# Nanobody design against a helix and loop surface of BolA

The target is BolA from Pseudomonadota, and the site poses a mixed chemical problem. Acidic and basic side chains sit together on one helix, beside small hydrophobic residues and a loop with exposed backbone. A binder has to cover the nonpolar surface while accommodating both kinds of charge.

Target sequence: MTVIDEIRDRLAVLNPLSIEIEDDSALHAGHAGAKGGGGHYRMTMVSDAFIGKNTVARHRLIYGALGELMRTRIHALAIRALTAEEANTQPTRKEL

Starting nanobody: EVQLLESGGGLVQPGGSLRLSCAASGFTVSDSAMSWVRQAPGKGPEWVSGISAYSGSAYYAASVKGRFTISRDNSKNTLYLQMNSLRAEDTAVYYCARIIRSGSRYTRDPRGQGTLVTVSS

All structures and binding effects here come from a computational model, not from measurement. Each variant is built on the best design so far, called the template. Nanobody positions are numbered sequentially, without an antibody numbering scheme.

## CDR3 and the target loop around Asn15

The first variant changes glycine 103 and arginine 105 to tryptophan, and arginine 108 to valine. Gly103 and Arg105 graze target Arg8 and Leu17 respectively, while Arg108 hydrogen-bonds to target Asn15 and the Pro16 backbone. The predicted outcome against the template is a large loss. The model cannot place this variant reliably; two bulky rings may distort CDR3.

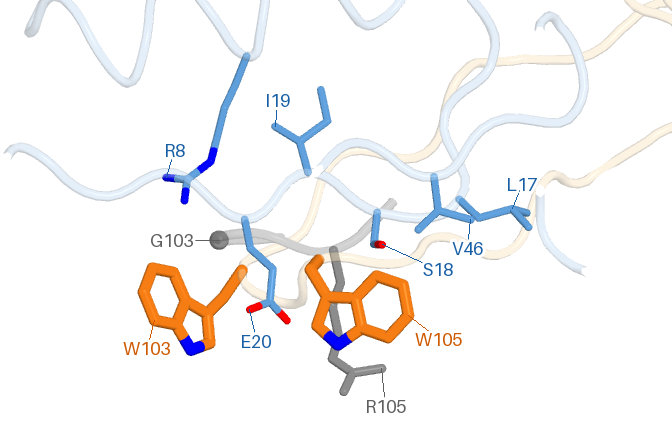
Arginine 105 and glycine 103 to tryptophan, overlaid on the template's pose near target Arg8 and Leu17, with old side chains gray, new ones orange and target residues blue. These views use one predicted model apiece and draw its polar contacts as dashes; the text counts only contacts that most of the models share.

Glycine 50 to alanine, at a light contact with target Val13, comes with arginine 108 to isoleucine, beside target Asn15. Binding is expected to decrease. The new contacts are uncertain, but even a methyl group at position 50 may crowd the interface.

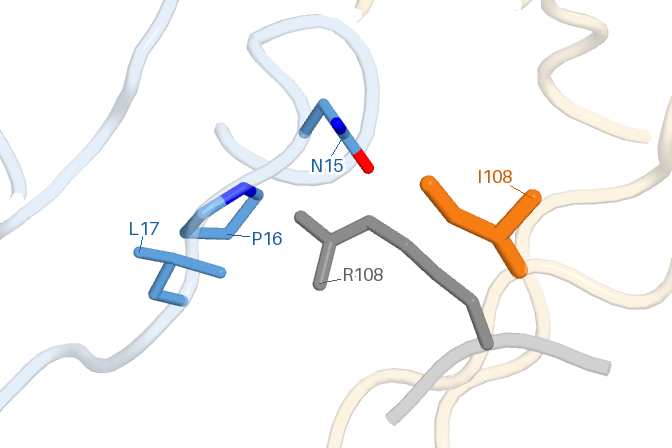
Arginine 108 to isoleucine, with target Asn15, Pro16 and Leu17.

Next come arginine 101 to tyrosine and tyrosine 106 to tryptophan. Arg101 forms salt bridges with target Asp5 and Asp9. Tyr106 lies against target Ala12 and Pro16 through Ile19, and hydrogen-bonds to the target backbone at Arg8 and Leu17. This variant is a weaker predicted binder, with no dependable geometry. Lost charge pairing or an oversized ring could be responsible.

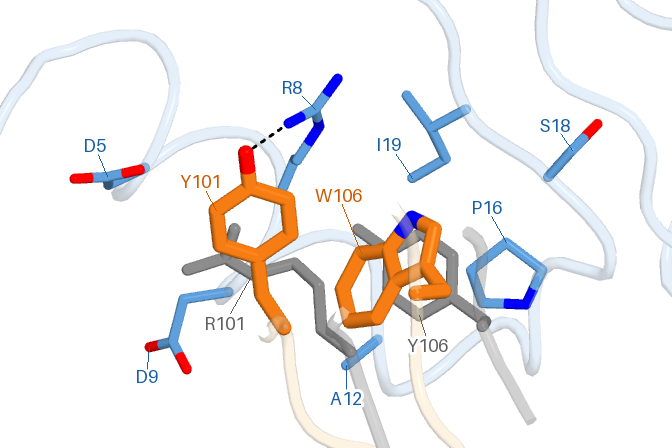
Tyrosine 106 to tryptophan and arginine 101 to tyrosine, with target Asp5, Asp9 and Pro16.

## CDR1 and CDR2 beside target Val13

Serine 35 to glycine, glycine 50 to aspartate and serine 52 to asparagine alter light contacts, Ser35 with target Asn15 and the others with target Val13. The computed result is a large loss. No clear binding mode emerges, though burying a carboxylate beside valine would plausibly be costly.

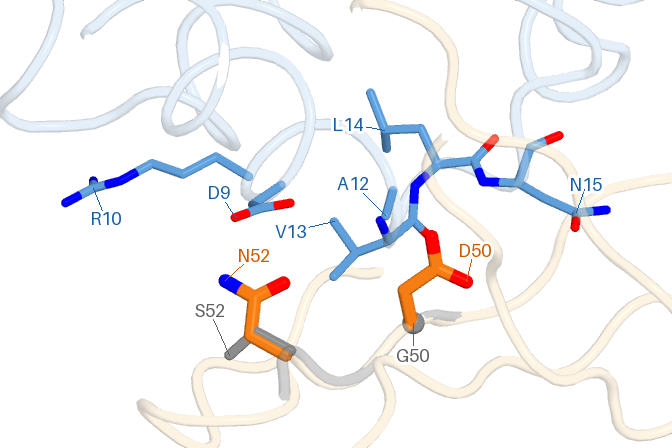
Glycine 50 to aspartate and serine 52 to asparagine, overlaid on the template's pose near target Val13.

## CDR3 between target Arg8 and Glu20

This variant combines serine 104 to threonine, tyrosine 106 to phenylalanine and arginine 108 to phenylalanine. The old residues all hydrogen-bond to target backbone, including that of Ile19, Arg8 and Asn15 respectively. Binding is expected to stay about level, and the template is kept. Thr104 rests against target Arg8, Phe106 keeps much of the ring's packing without its hydrogen bonds, and Phe108 only brushes target Asn15. Binder Tyr59 takes over from Trp47 against target Leu14 and Leu61. Gains and losses may cancel.

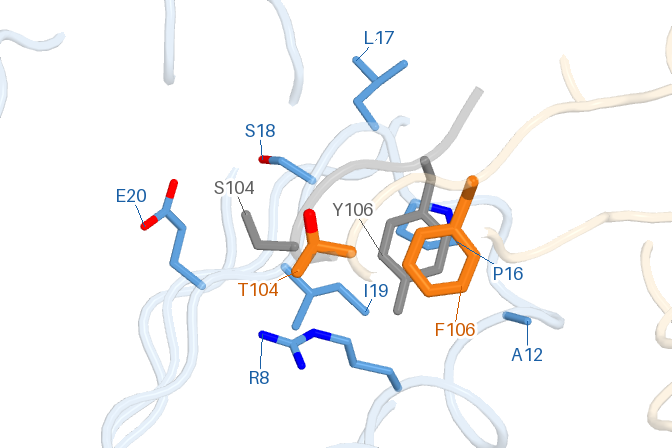
Tyrosine 106 to phenylalanine and serine 104 to threonine, with target Arg8, Pro16 and Ile19.

Isoleucine 99 to leucine and tyrosine 106 to methionine replace residues lying against target Asn15 and Pro16 respectively. The variant is modelled as a weaker binder. Its placement is unresolved, but flexible methionine may fill the space less well than a flat ring.

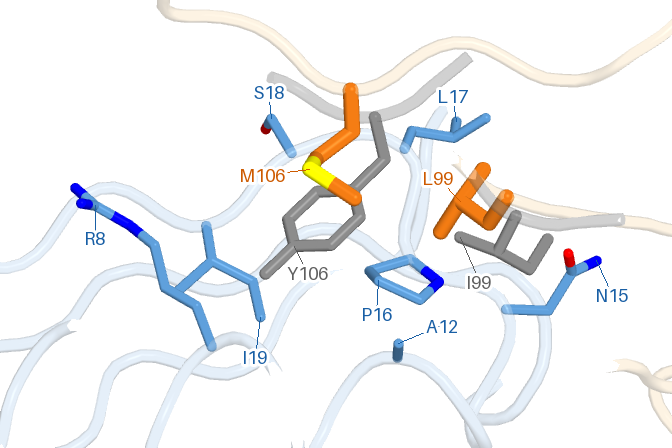
Tyrosine 106 to methionine and isoleucine 99 to leucine, overlaid on the template's pose near target Asn15 and Pro16.

Serine 52 to isoleucine, at the edge of target Val13, accompanies tyrosine 106 to valine, over target Ala12 and Pro16. The prediction is a large loss, without a trustworthy structure. Valine is probably too short to span the surface that tyrosine covers, although Ile52 may contribute.

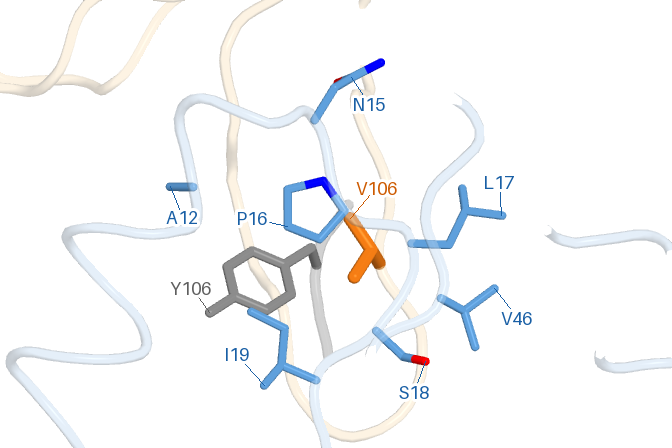
Tyrosine 106 to valine, overlaid on the template's pose near target Ala12, Pro16 and Ile19.

Glycine 103 to serine, serine 104 to arginine and arginine 108 to valine come together. Gly103 skims target Arg8, Ser104 pairs backbones with target Ile19, and Arg108 bonds to target Asn15 and Pro16. Binding is expected to increase, and this variant becomes the template.

Arg104 forms a salt bridge with target Glu20 and lies along target Arg8 despite their like charges. Ser103 and Val108 make only faint contact. Binder Trp47 loses contacts, while Tyr59 gains target Leu14 and binder Ala62 meets target Gly52. The new charge pair or this resettling may explain the gain. Val108 also appears in the first variant, so it does not ensure an improvement.

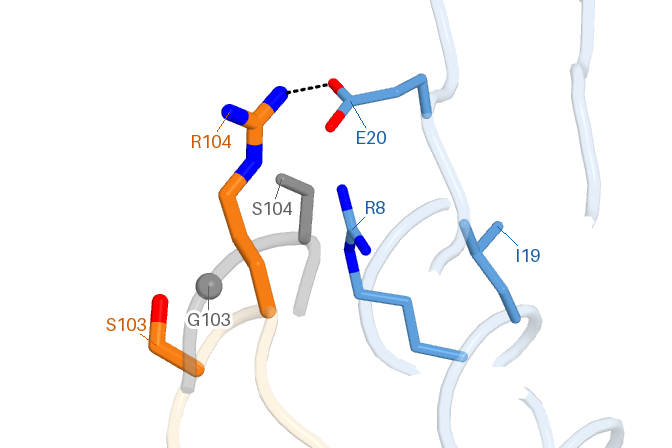
Serine 104 to arginine and glycine 103 to serine, with target Arg8, Ile19 and Glu20.

Serine 32 to tyrosine is paired with tyrosine 106 to phenylalanine. Ser32 has no stable partner, while Tyr106 bonds to the backbone of target Arg8. Set against the new template, this is a far weaker predicted binder. Tyr32 finds no steady contact, Phe106 keeps the packing without the bond, and binder Arg104 stops resting on target Arg8. The missing hydroxyl is a likely cause, perhaps offset by other replacements in the earlier Phe106 variant, though Tyr32 could act indirectly.

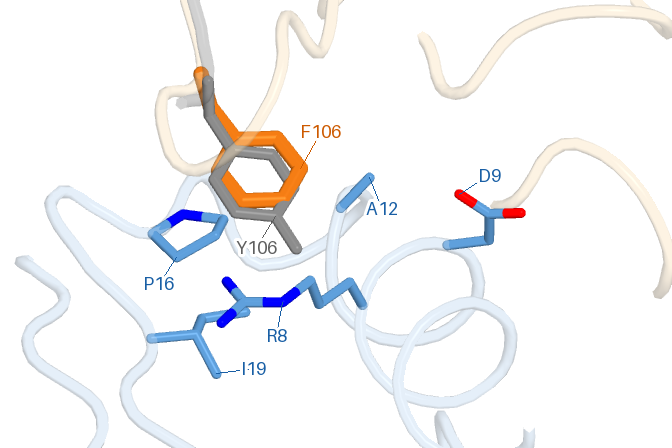
Tyrosine 106 to phenylalanine, with target Arg8, Ala12, Pro16 and Ile19.

Arginine 104 to serine and valine 108 to arginine restore starting residues, alongside tyrosine 106 to phenylalanine. The outgoing side chains meet target Glu20, Asn15 (faintly) and Arg8 respectively. The computed outcome is a large loss. Contacts cannot be assigned, but the variant probably undoes the earlier gain as well as removing the hydroxyl.

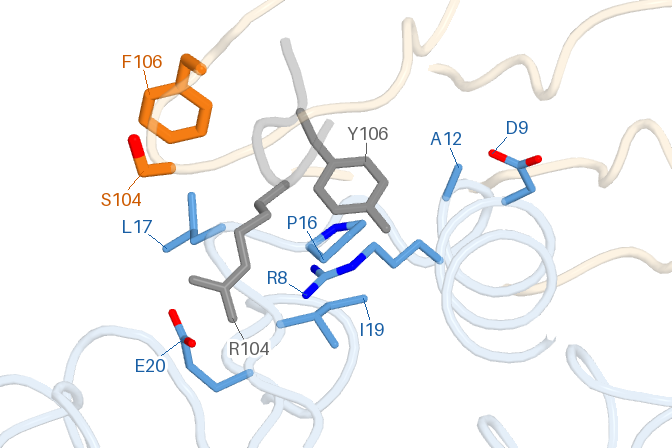
Tyrosine 106 to phenylalanine and arginine 104 to serine, overlaid on the template's pose near target Arg8 and Glu20.

## The charged face of the target helix

Alanine 53 to arginine changes a residue with no steady contact, and arginine 104 to lysine changes the partner of target Glu20. Binding is expected to rise, and both replacements enter the template. Arg53 just reaches target Asp9, which binder Tyr54 now lies against. Lys104 stays on target Arg8 without the salt bridge, so that bridge appears dispensable. Added positive charge near target Asp9 may help, but neither replacement is tested alone.

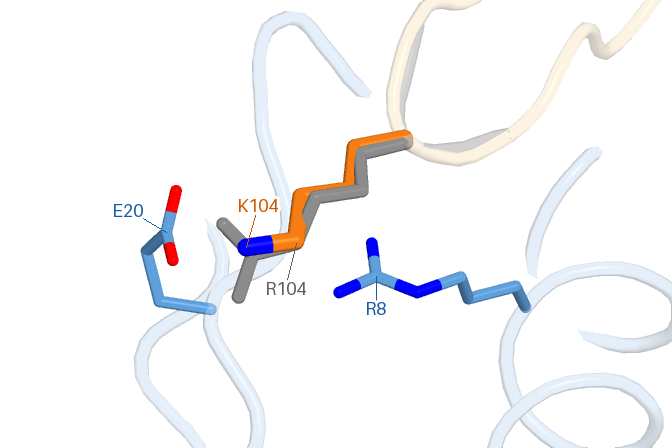
Arginine 104 to lysine, with target Arg8 and Glu20.

Isoleucine 99 to leucine comes with serine 103 to arginine. Ile99 now sits against target Ala12, and Ser103 grazes target Arg8. The variant is predicted to bind far more weakly. Leu99 makes only glancing contacts and Arg103 no lasting ones. Binder Ser52 and Lys104 leave target Val13 and Arg8, although binder Tyr54 gains a hydrogen bond to target Asp9. Altered branching at 99 or extra charge at 103 may loosen the fit.

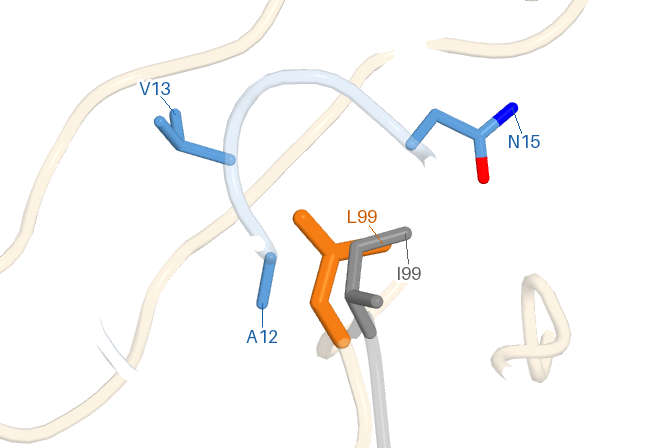
Isoleucine 99 to leucine, with target Ala12, Val13 and Asn15.

The next replacements are tyrosine 54 to aspartate, arginine 101 to threonine and lysine 104 to glutamine. Tyr54 covers target Asp9 and Arg10, Arg101 pairs with target Asp5 and Asp9, and Lys104 flanks target Arg8. The modelled result is a large loss. Asp54 gains a salt bridge to target Arg10, but Thr101 hardly reaches the helix and Gln104 disengages. The new pair apparently cannot make up for the contacts given up, most plausibly those of Arg101.

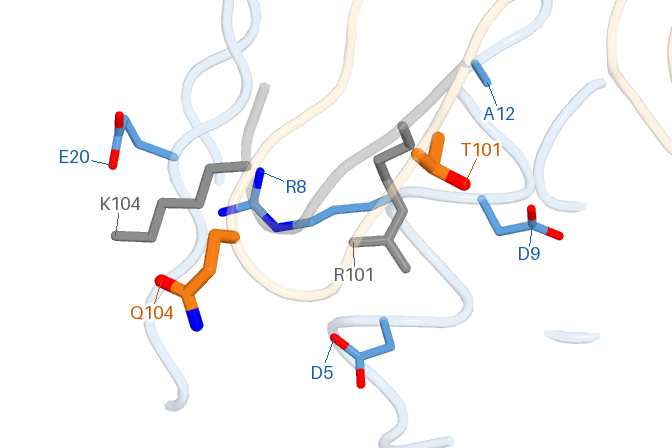
Arginine 101 to threonine and lysine 104 to glutamine, with target Asp5, Arg8 and Asp9.

Isoleucine 99 to leucine, lysine 104 to serine and tyrosine 106 to phenylalanine alter the residues around target Ala12 and Arg8. Binding is expected to fall sharply. Leu99 shifts to target Val13, Ser104 scarcely meets target Arg8, and Phe106 lacks the bond to its backbone. Binder Tyr59 and Ala62 also lose contacts with target Gly64 and Gly52, suggesting that small changes spread across the interface.

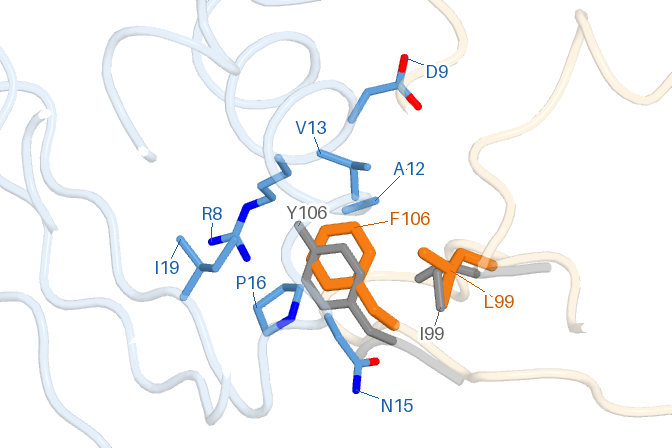
Tyrosine 106 to phenylalanine and isoleucine 99 to leucine, with target Arg8, Ala12 and Val13.

## CDR2 and the hydrophobic patch

Glycine 50 to glutamate and serine 52 to threonine both adjoin target Val13, which Gly50 skims and Ser52 rests against. This variant is a much weaker predicted binder, with no settled orientation. As with aspartate, a charged side chain at 50 probably suits neither the space nor its nonpolar neighbor.

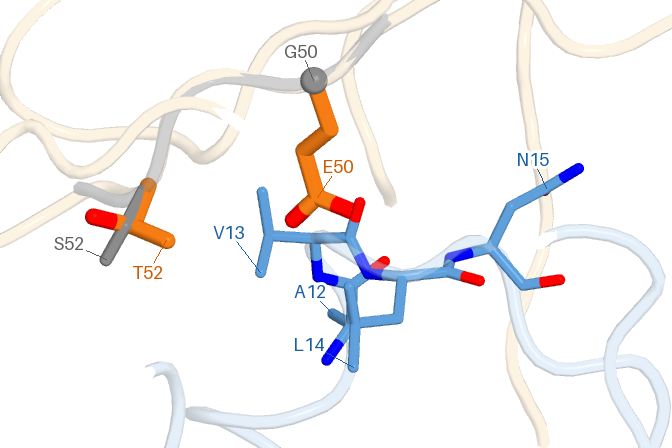
Glycine 50 to glutamate and serine 52 to threonine, overlaid on the template's pose near target Val13.

Glycine 50 to aspartate, beside target Val13, is combined with tyrosine 59 to threonine. Tyr59 covers target Val13, Leu14, Leu61 and Ala65 and hydrogen-bonds to the target backbone at Gly64 and Ala65. The predicted outcome is a large loss. The new contacts are unknown, but threonine is unlikely to span this patch, and Asp50 may add a burial cost.

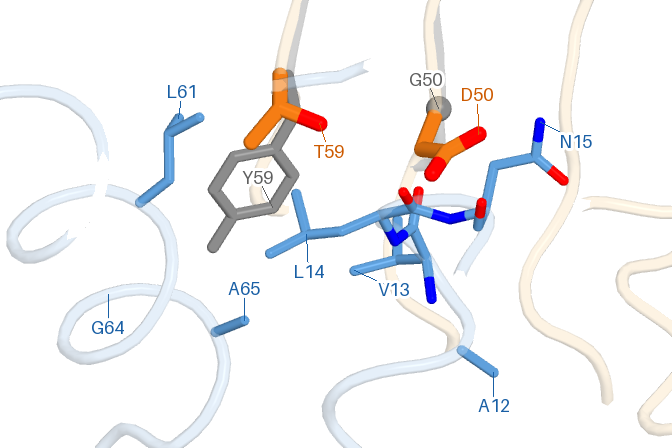
Tyrosine 59 to threonine and glycine 50 to aspartate, overlaid on the template's pose near target Val13, Leu61 and Ala65.

Glycine 50 to phenylalanine, tyrosine 59 to leucine and isoleucine 99 to tryptophan change contacts with target Val13, the Leu61 patch and Ala12 respectively. Binding is expected to drop steeply, and the model finds no convincing arrangement. Large rings may hold the surfaces apart, however hydrophobic they are, and leucine has no hydroxyl to offer.

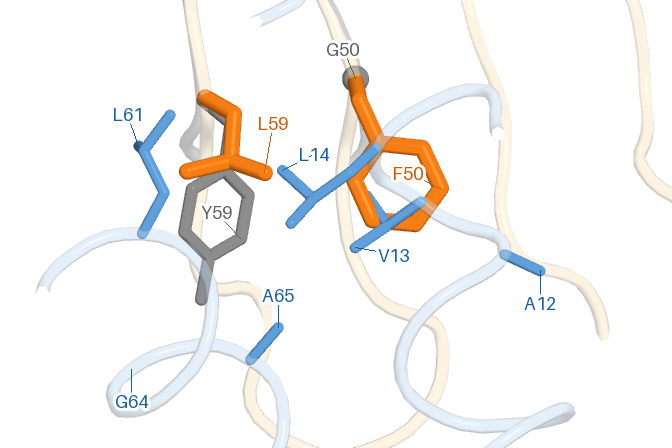
Tyrosine 59 to leucine and glycine 50 to phenylalanine, overlaid on the template's pose near target Val13, Leu14 and Leu61.

## The whole interface

The best design carries alanine 53 to arginine, glycine 103 to serine, serine 104 to lysine and arginine 108 to valine. It is predicted to bind far better than the starting nanobody, with moderate confidence in the modelled interface.

Final sequence: EVQLLESGGGLVQPGGSLRLSCAASGFTVSDSAMSWVRQAPGKGPEWVSGISRYSGSAYYAASVKGRFTISRDNSKNTLYLQMNSLRAEDTAVYYCARIIRSSKRYTVDPRGQGTLVTVSS

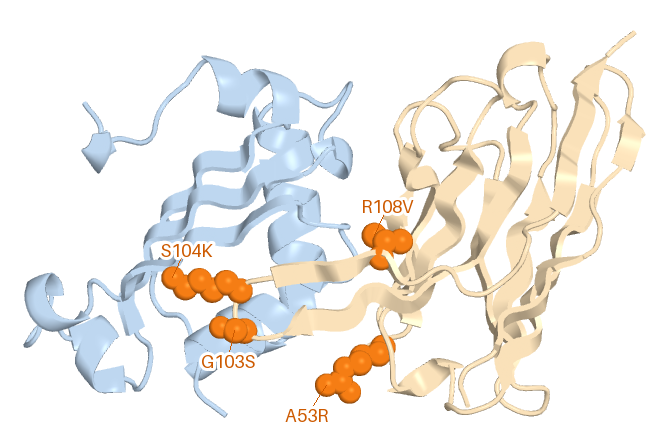
The final complex, with the target pale blue, the binder pale orange and side chains that differ from the start as orange spheres.

The predictions favor tyrosines at binder positions 59 and 106, where a ring covers nonpolar surface and a hydroxyl can reach target backbone. They also favor Arg101 opposite target Asp5 and Asp9, and Ile99 against target Ala12. Around this core, the better designs have a long basic side chain at 104, serine at 103 and valine at 108, and the best adds arginine at 53. Because replacements always come in groups, each individual preference is an inference.

The predictions argue against anything larger than glycine at 50, leucine or tryptophan at 99, losing the positive charge at 101, and trading either core tyrosine for a nonaromatic residue. This surface appears to want a close fit around target Val13, flanked by tyrosines, with positive charge facing the acidic residues of its helix.